Scientist: The target is a nuclear transport factor 2 family protein from an unclassified Brenneria.

Target sequence: MGYSAKRHVLAALRQIITSPVHNPALMTELFDADYEQWVNGNYLCYEDFLHHMALLKQVTRSMTLTIVAVASQGDEVLTHHLVDVEKQDGARSTIQVLAHFTLRNQRIYRCSELTHLVSGDHQDADLGSRVSV

Starting minibinder: MRRRMMSEEEREEFKRVLRRAYRFFREHGIMTAREAKALLIYLLVQVGMSEEEAEEMIREIAEEVEAERR

Colleague: The structures are modelled, so every effect on binding is a prediction rather than a measurement.

Scientist: What happens when the binder gets asparagine in place of Met5, tyrosine in place of Glu13, glycine in place of Ala21 and serine in place of Gln46?

Colleague: It is expected to be a weaker binder than the start, which remains our reference. Neither settles into a reliable position on the target, so contacts offer no explanation.

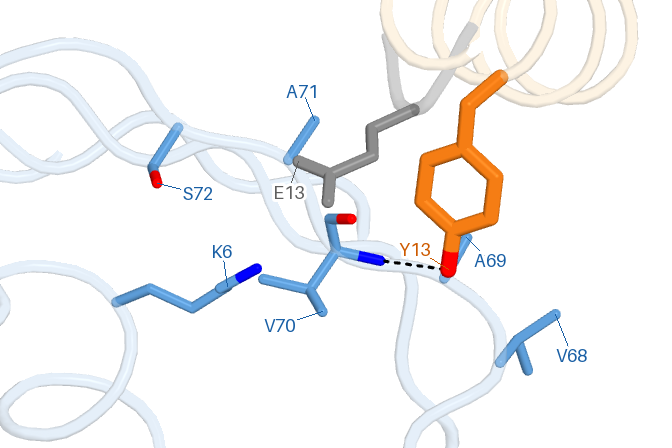
Tyrosine in place of binder Glu13 near target Lys6 and Val68 to Ser72, with the old side chain gray, the new one orange and target residues blue. These views use one predicted model apiece and draw its polar contacts as dashes; the text follows the consensus of the predictions, so the two can differ.

Scientist: And lysine in place of Met6, isoleucine in place of Phe14, arginine in place of Ile30 and alanine in place of Gly48?

Colleague: Again we expect a weaker binder. Phe14 is in the binder's first helix and the others are in loops, but with docking still uncertain, no swap can be singled out.

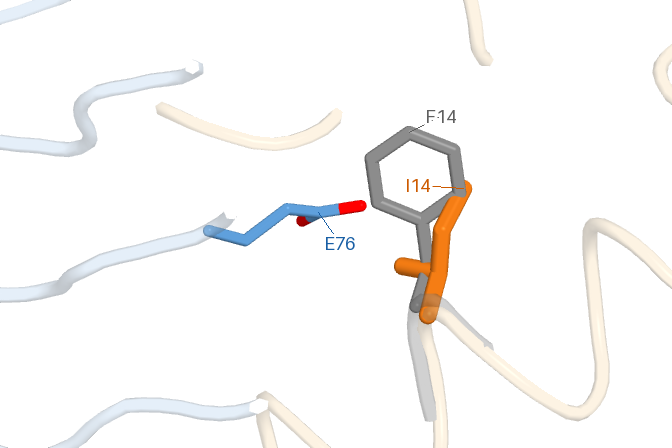
Isoleucine in place of binder Phe14 near target Glu76, with the old binder laid onto the new pose.

Scientist: What about tyrosine in place of Glu13 alone?

Colleague: That is expected to be a weaker binder too. The first helix trades a negative charge for an aromatic ring, and its placement on the target stays unresolved.

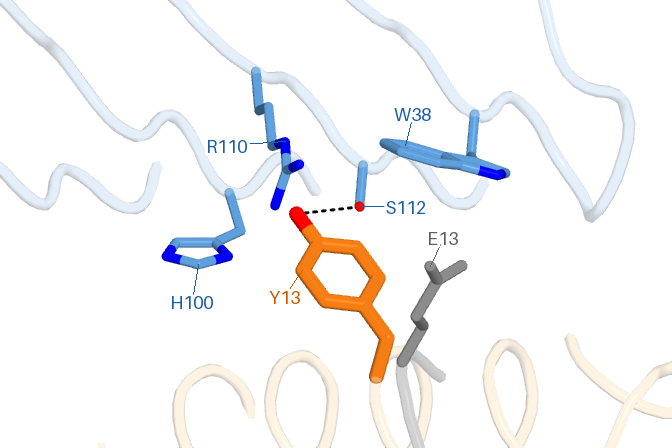
Tyrosine in place of binder Glu13 near target Trp38, His100, Arg110 and Ser112, with the old binder laid onto the new pose.

Scientist: Suppose we put serine in place of Met6, alanine in place of Phe14, isoleucine in place of Arg20 and glutamine in place of Gly48?

Colleague: The prediction is a weaker binder. Two large hydrophobic side chains are lost, though there is no trustworthy arrangement to show whether that is the cause.

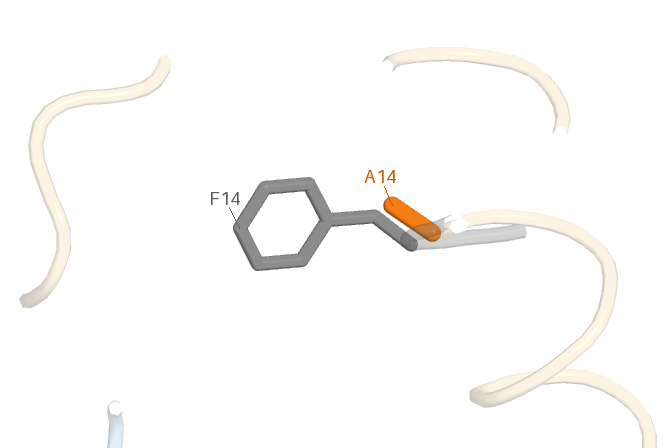
Alanine in place of binder Phe14, with the old binder laid onto the new pose and no target residue close enough to draw.

Scientist: And just arginine in place of Phe14?

Colleague: Expect a weaker binder, still without a definite docking position. This swap stands alone, which suggests that the hydrophobic ring suits the position better than a flexible, charged chain.

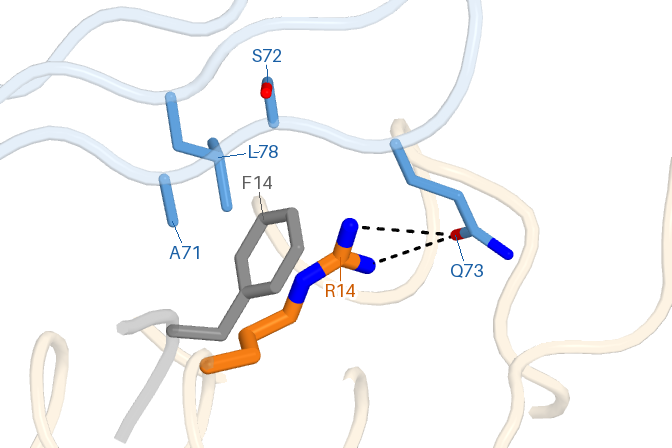
Arginine in place of binder Phe14 near target Ala71, Ser72, Gln73 and Leu78.

Scientist: How does the round with asparagine in place of Met5 and glutamate in place of Gln46 go?

Colleague: This is expected to be a stronger binder, and it becomes the reference. It now takes a defined position against the target's strands. Binder Asn5, in the opening loop, makes a backbone hydrogen bond to target Gln73, while Glu46 in the second helix just grazes target Glu76 and His100. The swaps come together, so neither earns the credit alone.

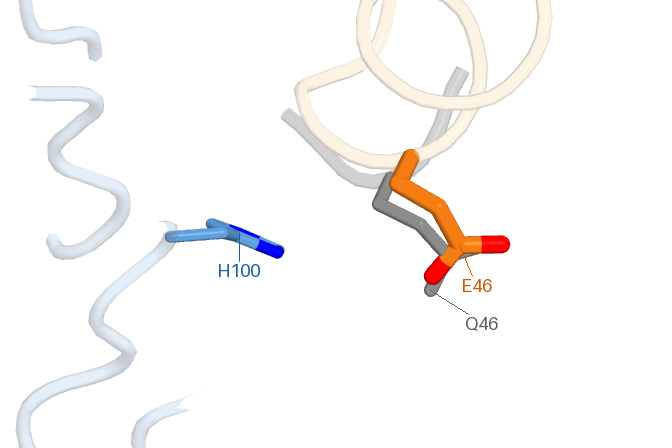
Glutamate in place of binder Gln46 near target His100.

Scientist: Next, lysine in place of Leu18, leucine in place of Ala21, methionine in place of Phe24 and histidine in place of Phe25?

Colleague: A much weaker binder is expected, and the defined docking disappears. In the reference, these first-helix residues all meet the target: Leu18 against Leu78, Ala21 against Leu98, Phe24 against Gln96 and Val118, and Phe25 against Leu98 and His116. A charge beside a leucine, or extra bulk at position 21, could plausibly disrupt that face.

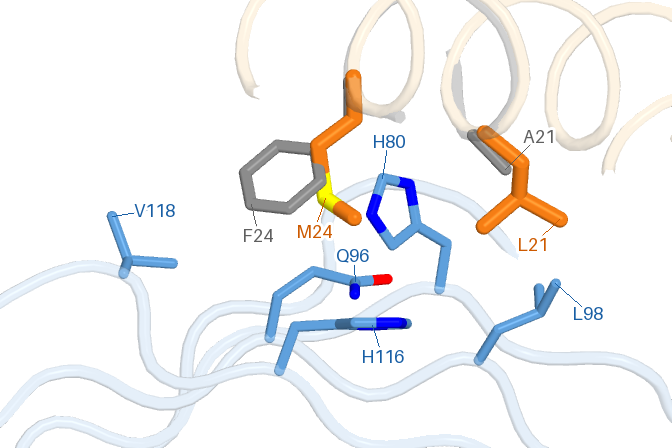
Methionine in place of binder Phe24 and leucine in place of Ala21 near target His80, Gln96, Leu98, His116 and Val118, with the variant laid onto the earlier pose.

Scientist: What does phenylalanine in place of Leu40 do?

Colleague: It should give a weaker binder, with uncertain placement. Binder Leu40, in the second helix, only brushes target Leu98. So light a contact explains little, though the ring might disturb how the binder's own helices fit together.

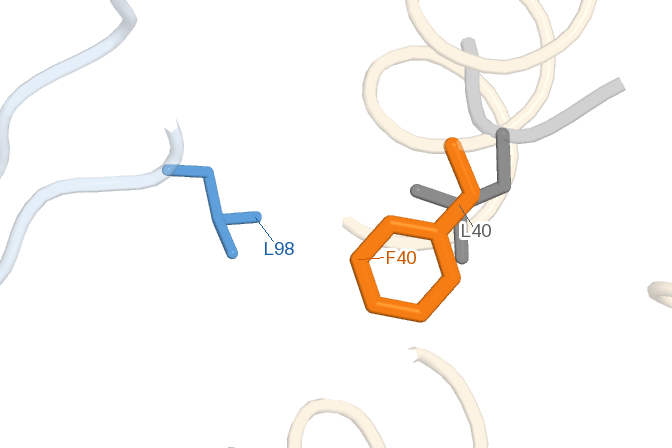
Phenylalanine in place of binder Leu40 near target Leu98.

Scientist: And threonine in place of Arg20?

Colleague: That is expected to be a much stronger binder, and it is the new reference. Arg20, in the binder's first helix, rests against target Val68. Threonine keeps that contact and adds a hydrogen bond to target His80. It carries a methyl and a hydroxyl on a short side chain, which seems to suit neighboring hydrophobic and polar partners.

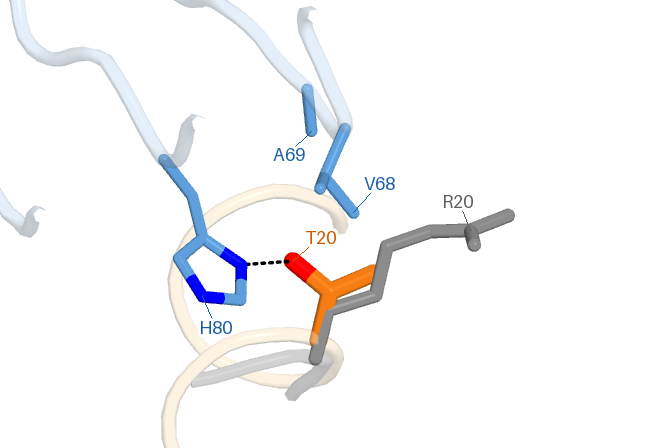
Threonine in place of binder Arg20 near target Val68, Ala69 and His80.

Scientist: How about leucine in place of Glu10?

Colleague: We expect a much weaker binder. Glu10, early in the first helix, lies against target Gln73, and with leucine the binder has no dependable placement. This polar spot probably suits a polar partner, although the glutamate shows no specific hydrogen bond to it.

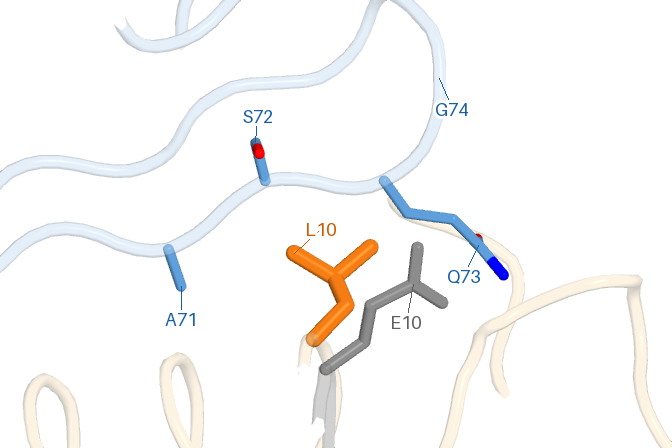
Leucine in place of binder Glu10 near target Ala71 to Gly74, with the variant laid onto the earlier pose.

Scientist: What of phenylalanine in place of Arg16?

Colleague: The expectation is a weaker binder. From the first helix, Arg16 only skims target Ala69, whereas the ring sits firmly against it. Closer contact therefore doesn't account for the result. Perhaps this position is exposed enough to favor a charged residue.

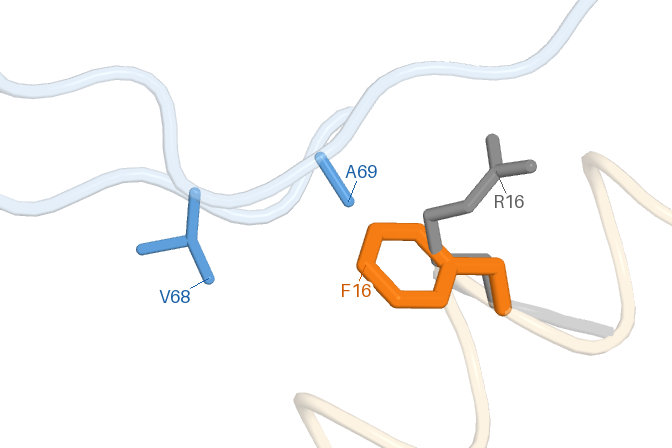
Phenylalanine in place of binder Arg16 near target Val68 and Ala69.

Scientist: Now take leucine in place of Arg4, valine in place of Phe24, isoleucine in place of Phe25 and valine in place of Leu43.

Colleague: Together they are expected to make a stronger binder, which becomes the reference. Position 4 loses its faint touch on target Gln73. Binder Val24 keeps target His80 and Gln96 but gives up Leu82 and Val118, and Ile25 leaves target Leu98, only grazing Gln96. In the second helix, Val43 reaches target Leu78 as well as Leu98.

Elsewhere, binder Ala21 gains a backbone hydrogen bond to target His80, His28 meets target Val118 and Met31 meets target His116, while Val47 loses target Glu76. Smaller side chains may let the helices settle closer, but no swap is isolated.

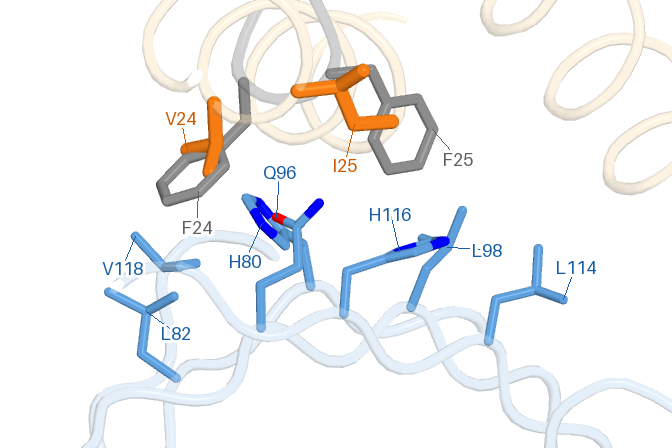
Valine in place of binder Phe24 and isoleucine in place of Phe25 near target His80, Leu82, Gln96, Leu98 and Val118.

Scientist: And alanine in place of Arg3, alanine in place of Met6, serine in place of Phe14 and serine in place of Ile30?

Colleague: That is expected to be a much weaker binder, with no settled docking. Arg3 has no lasting contact, but binder Met6 leans on target Gln73, Phe14 covers target Ala71, Ser72 and Leu78, and Ile30 meets target His116. Shrinking all three probably removes support at both ends of the interface.

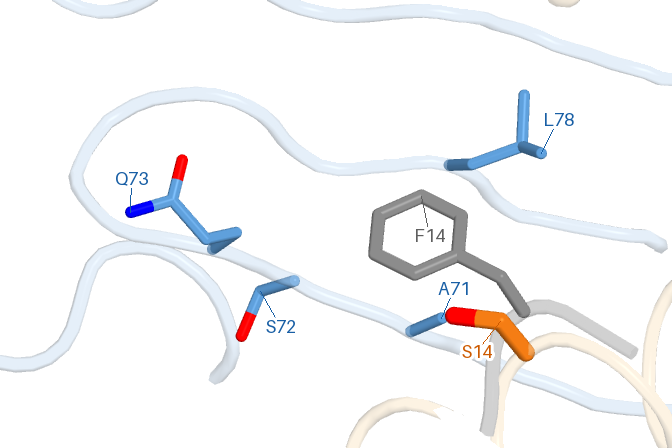
Serine in place of binder Phe14 near target Ala71, Ser72, Gln73 and Leu78, with the variant laid onto the earlier pose.

Scientist: What comes of isoleucine in place of Met31 and valine in place of Leu40?

Colleague: A much weaker binder is predicted, and its position becomes uncertain. Binder Met31 reaches from a loop to target His116, and Leu40 lightly touches target Leu98. Both replacements branch close to the backbone and have less reach, so either might spoil the fit.

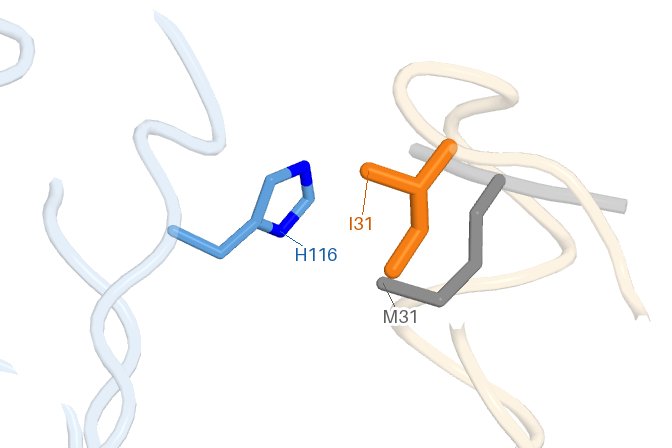
Isoleucine in place of binder Met31 near target His116.

Scientist: Then serine in place of Glu10, phenylalanine in place of Val17, leucine in place of Val24 and histidine in place of Val47?

Colleague: This one is also expected to be a much weaker binder, lacking a clear placement. In the reference, Glu10 meets target Gln73, and Val17 nestles among target Ala69, Val70, Ala71 and Leu78. Val24 touches target His80 and Gln96, and Val47 touches target His100. All three valines grow, so crowding is a reasonable guess.

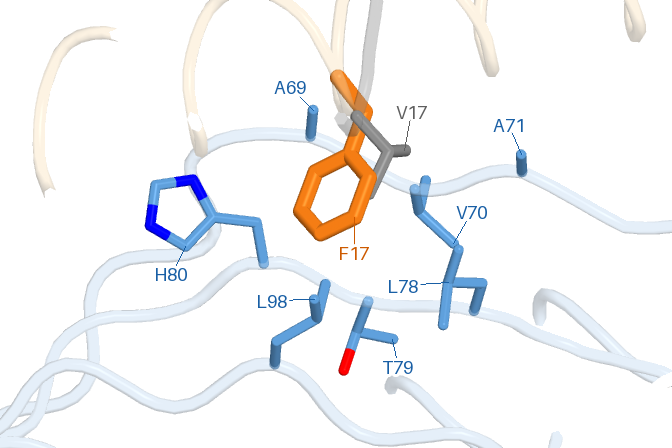
Phenylalanine in place of binder Val17 near target Ala69 to Ala71 and Leu78 to His80, with the variant laid onto the earlier pose.

Scientist: What about only tyrosine in place of Val17?

Colleague: Expect a much weaker binder, even though it still docks. The tyrosine keeps target Ala69 and Leu78, leaves Val70 and Ala71, and reaches Thr79, His80 and Leu98, hydrogen bonding to the Thr79 backbone. Binder Val47 also regains target Glu76. But binder Thr20 loses target Val68, and both Thr20 and Ala21 lose their hydrogen bonds to target His80. The ring appears to wedge the first helix out of position.

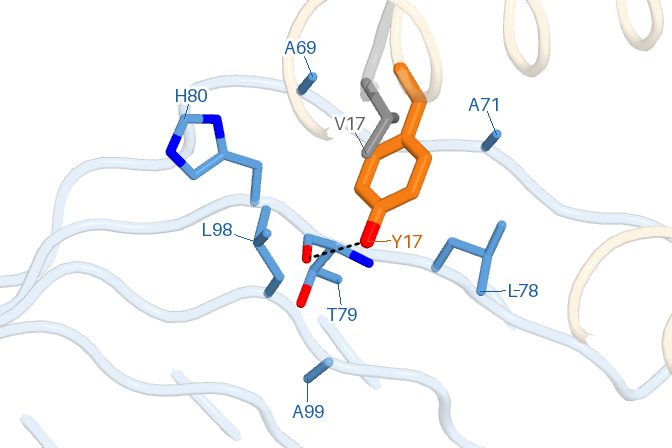
Tyrosine in place of binder Val17 near target Ala69, Ala71, Leu78, Thr79, His80 and Leu98.

Scientist: And tryptophan in place of Arg16 with phenylalanine in place of Val17?

Colleague: The pair is expected to give a much weaker binder, with no reliable docking. Arg16's slight contact with target Ala69 and Val17's snug fit give way to two large rings. That agrees with the earlier aromatic swaps at each position, though their shares can't be separated.

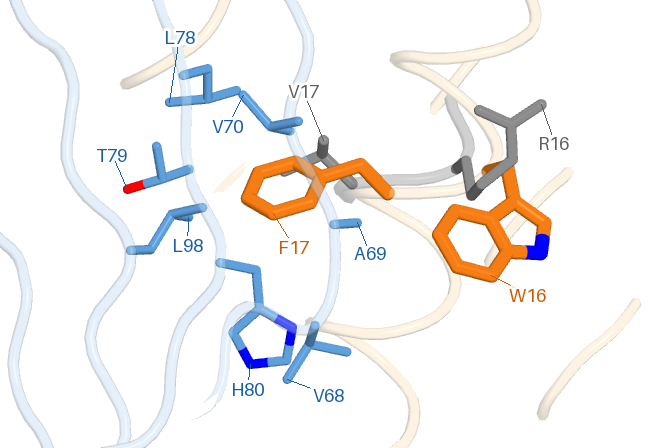
Phenylalanine in place of binder Val17 and tryptophan in place of Arg16 near target Val68 to Val70 and Leu78 to His80, with the variant laid onto the earlier pose.

Scientist: Which design comes out best overall?

Colleague: The one carrying Leu4, Asn5, Thr20, Val24, Ile25, Val43 and Glu46. It is expected to be a much stronger binder than the start, and its interface is confidently modelled.

Final sequence: MRRLNMSEEEREEFKRVLRTAYRVIREHGIMTAREAKALLIYVLVEVGMSEEEAEEMIREIAEEVEAERR

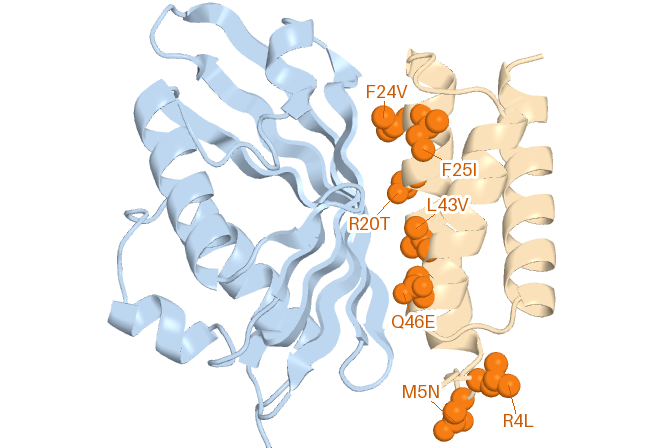
The whole final complex, with the target pale blue, the binder pale orange and side chains that differ from the start as orange spheres.

Scientist: So what does this target want from a binder?

Colleague: The predictions favor a helix lying closely along its strands. Compact binder residues fill the middle: Val17 against target Ala69 to Ala71 and Leu78, Thr20 and Ala21 hydrogen bonding to target His80, and Val24 against His80 and Gln96. Phe14 supplies a larger hydrophobic surface over target Ala71, Ser72 and Leu78.

At one end, binder Met6 and Glu10 meet target Gln73, and Glu13 forms a salt bridge with target Lys6. At the other, binder His28 meets target Val118, while Ile30 and Met31 flank target His116. The second helix adds aliphatic contacts: Leu39 with target Leu114, Val43 with Leu78 and Leu98, and Val47 with His100.

The predictions argue against aromatic rings at binder positions 16, 17 and 40, leucine at 10, and replacing Phe14 with something small or charged. They favor a close fit that preserves the hydrogen bonds to target His80 over bulk that merely touches more of the target.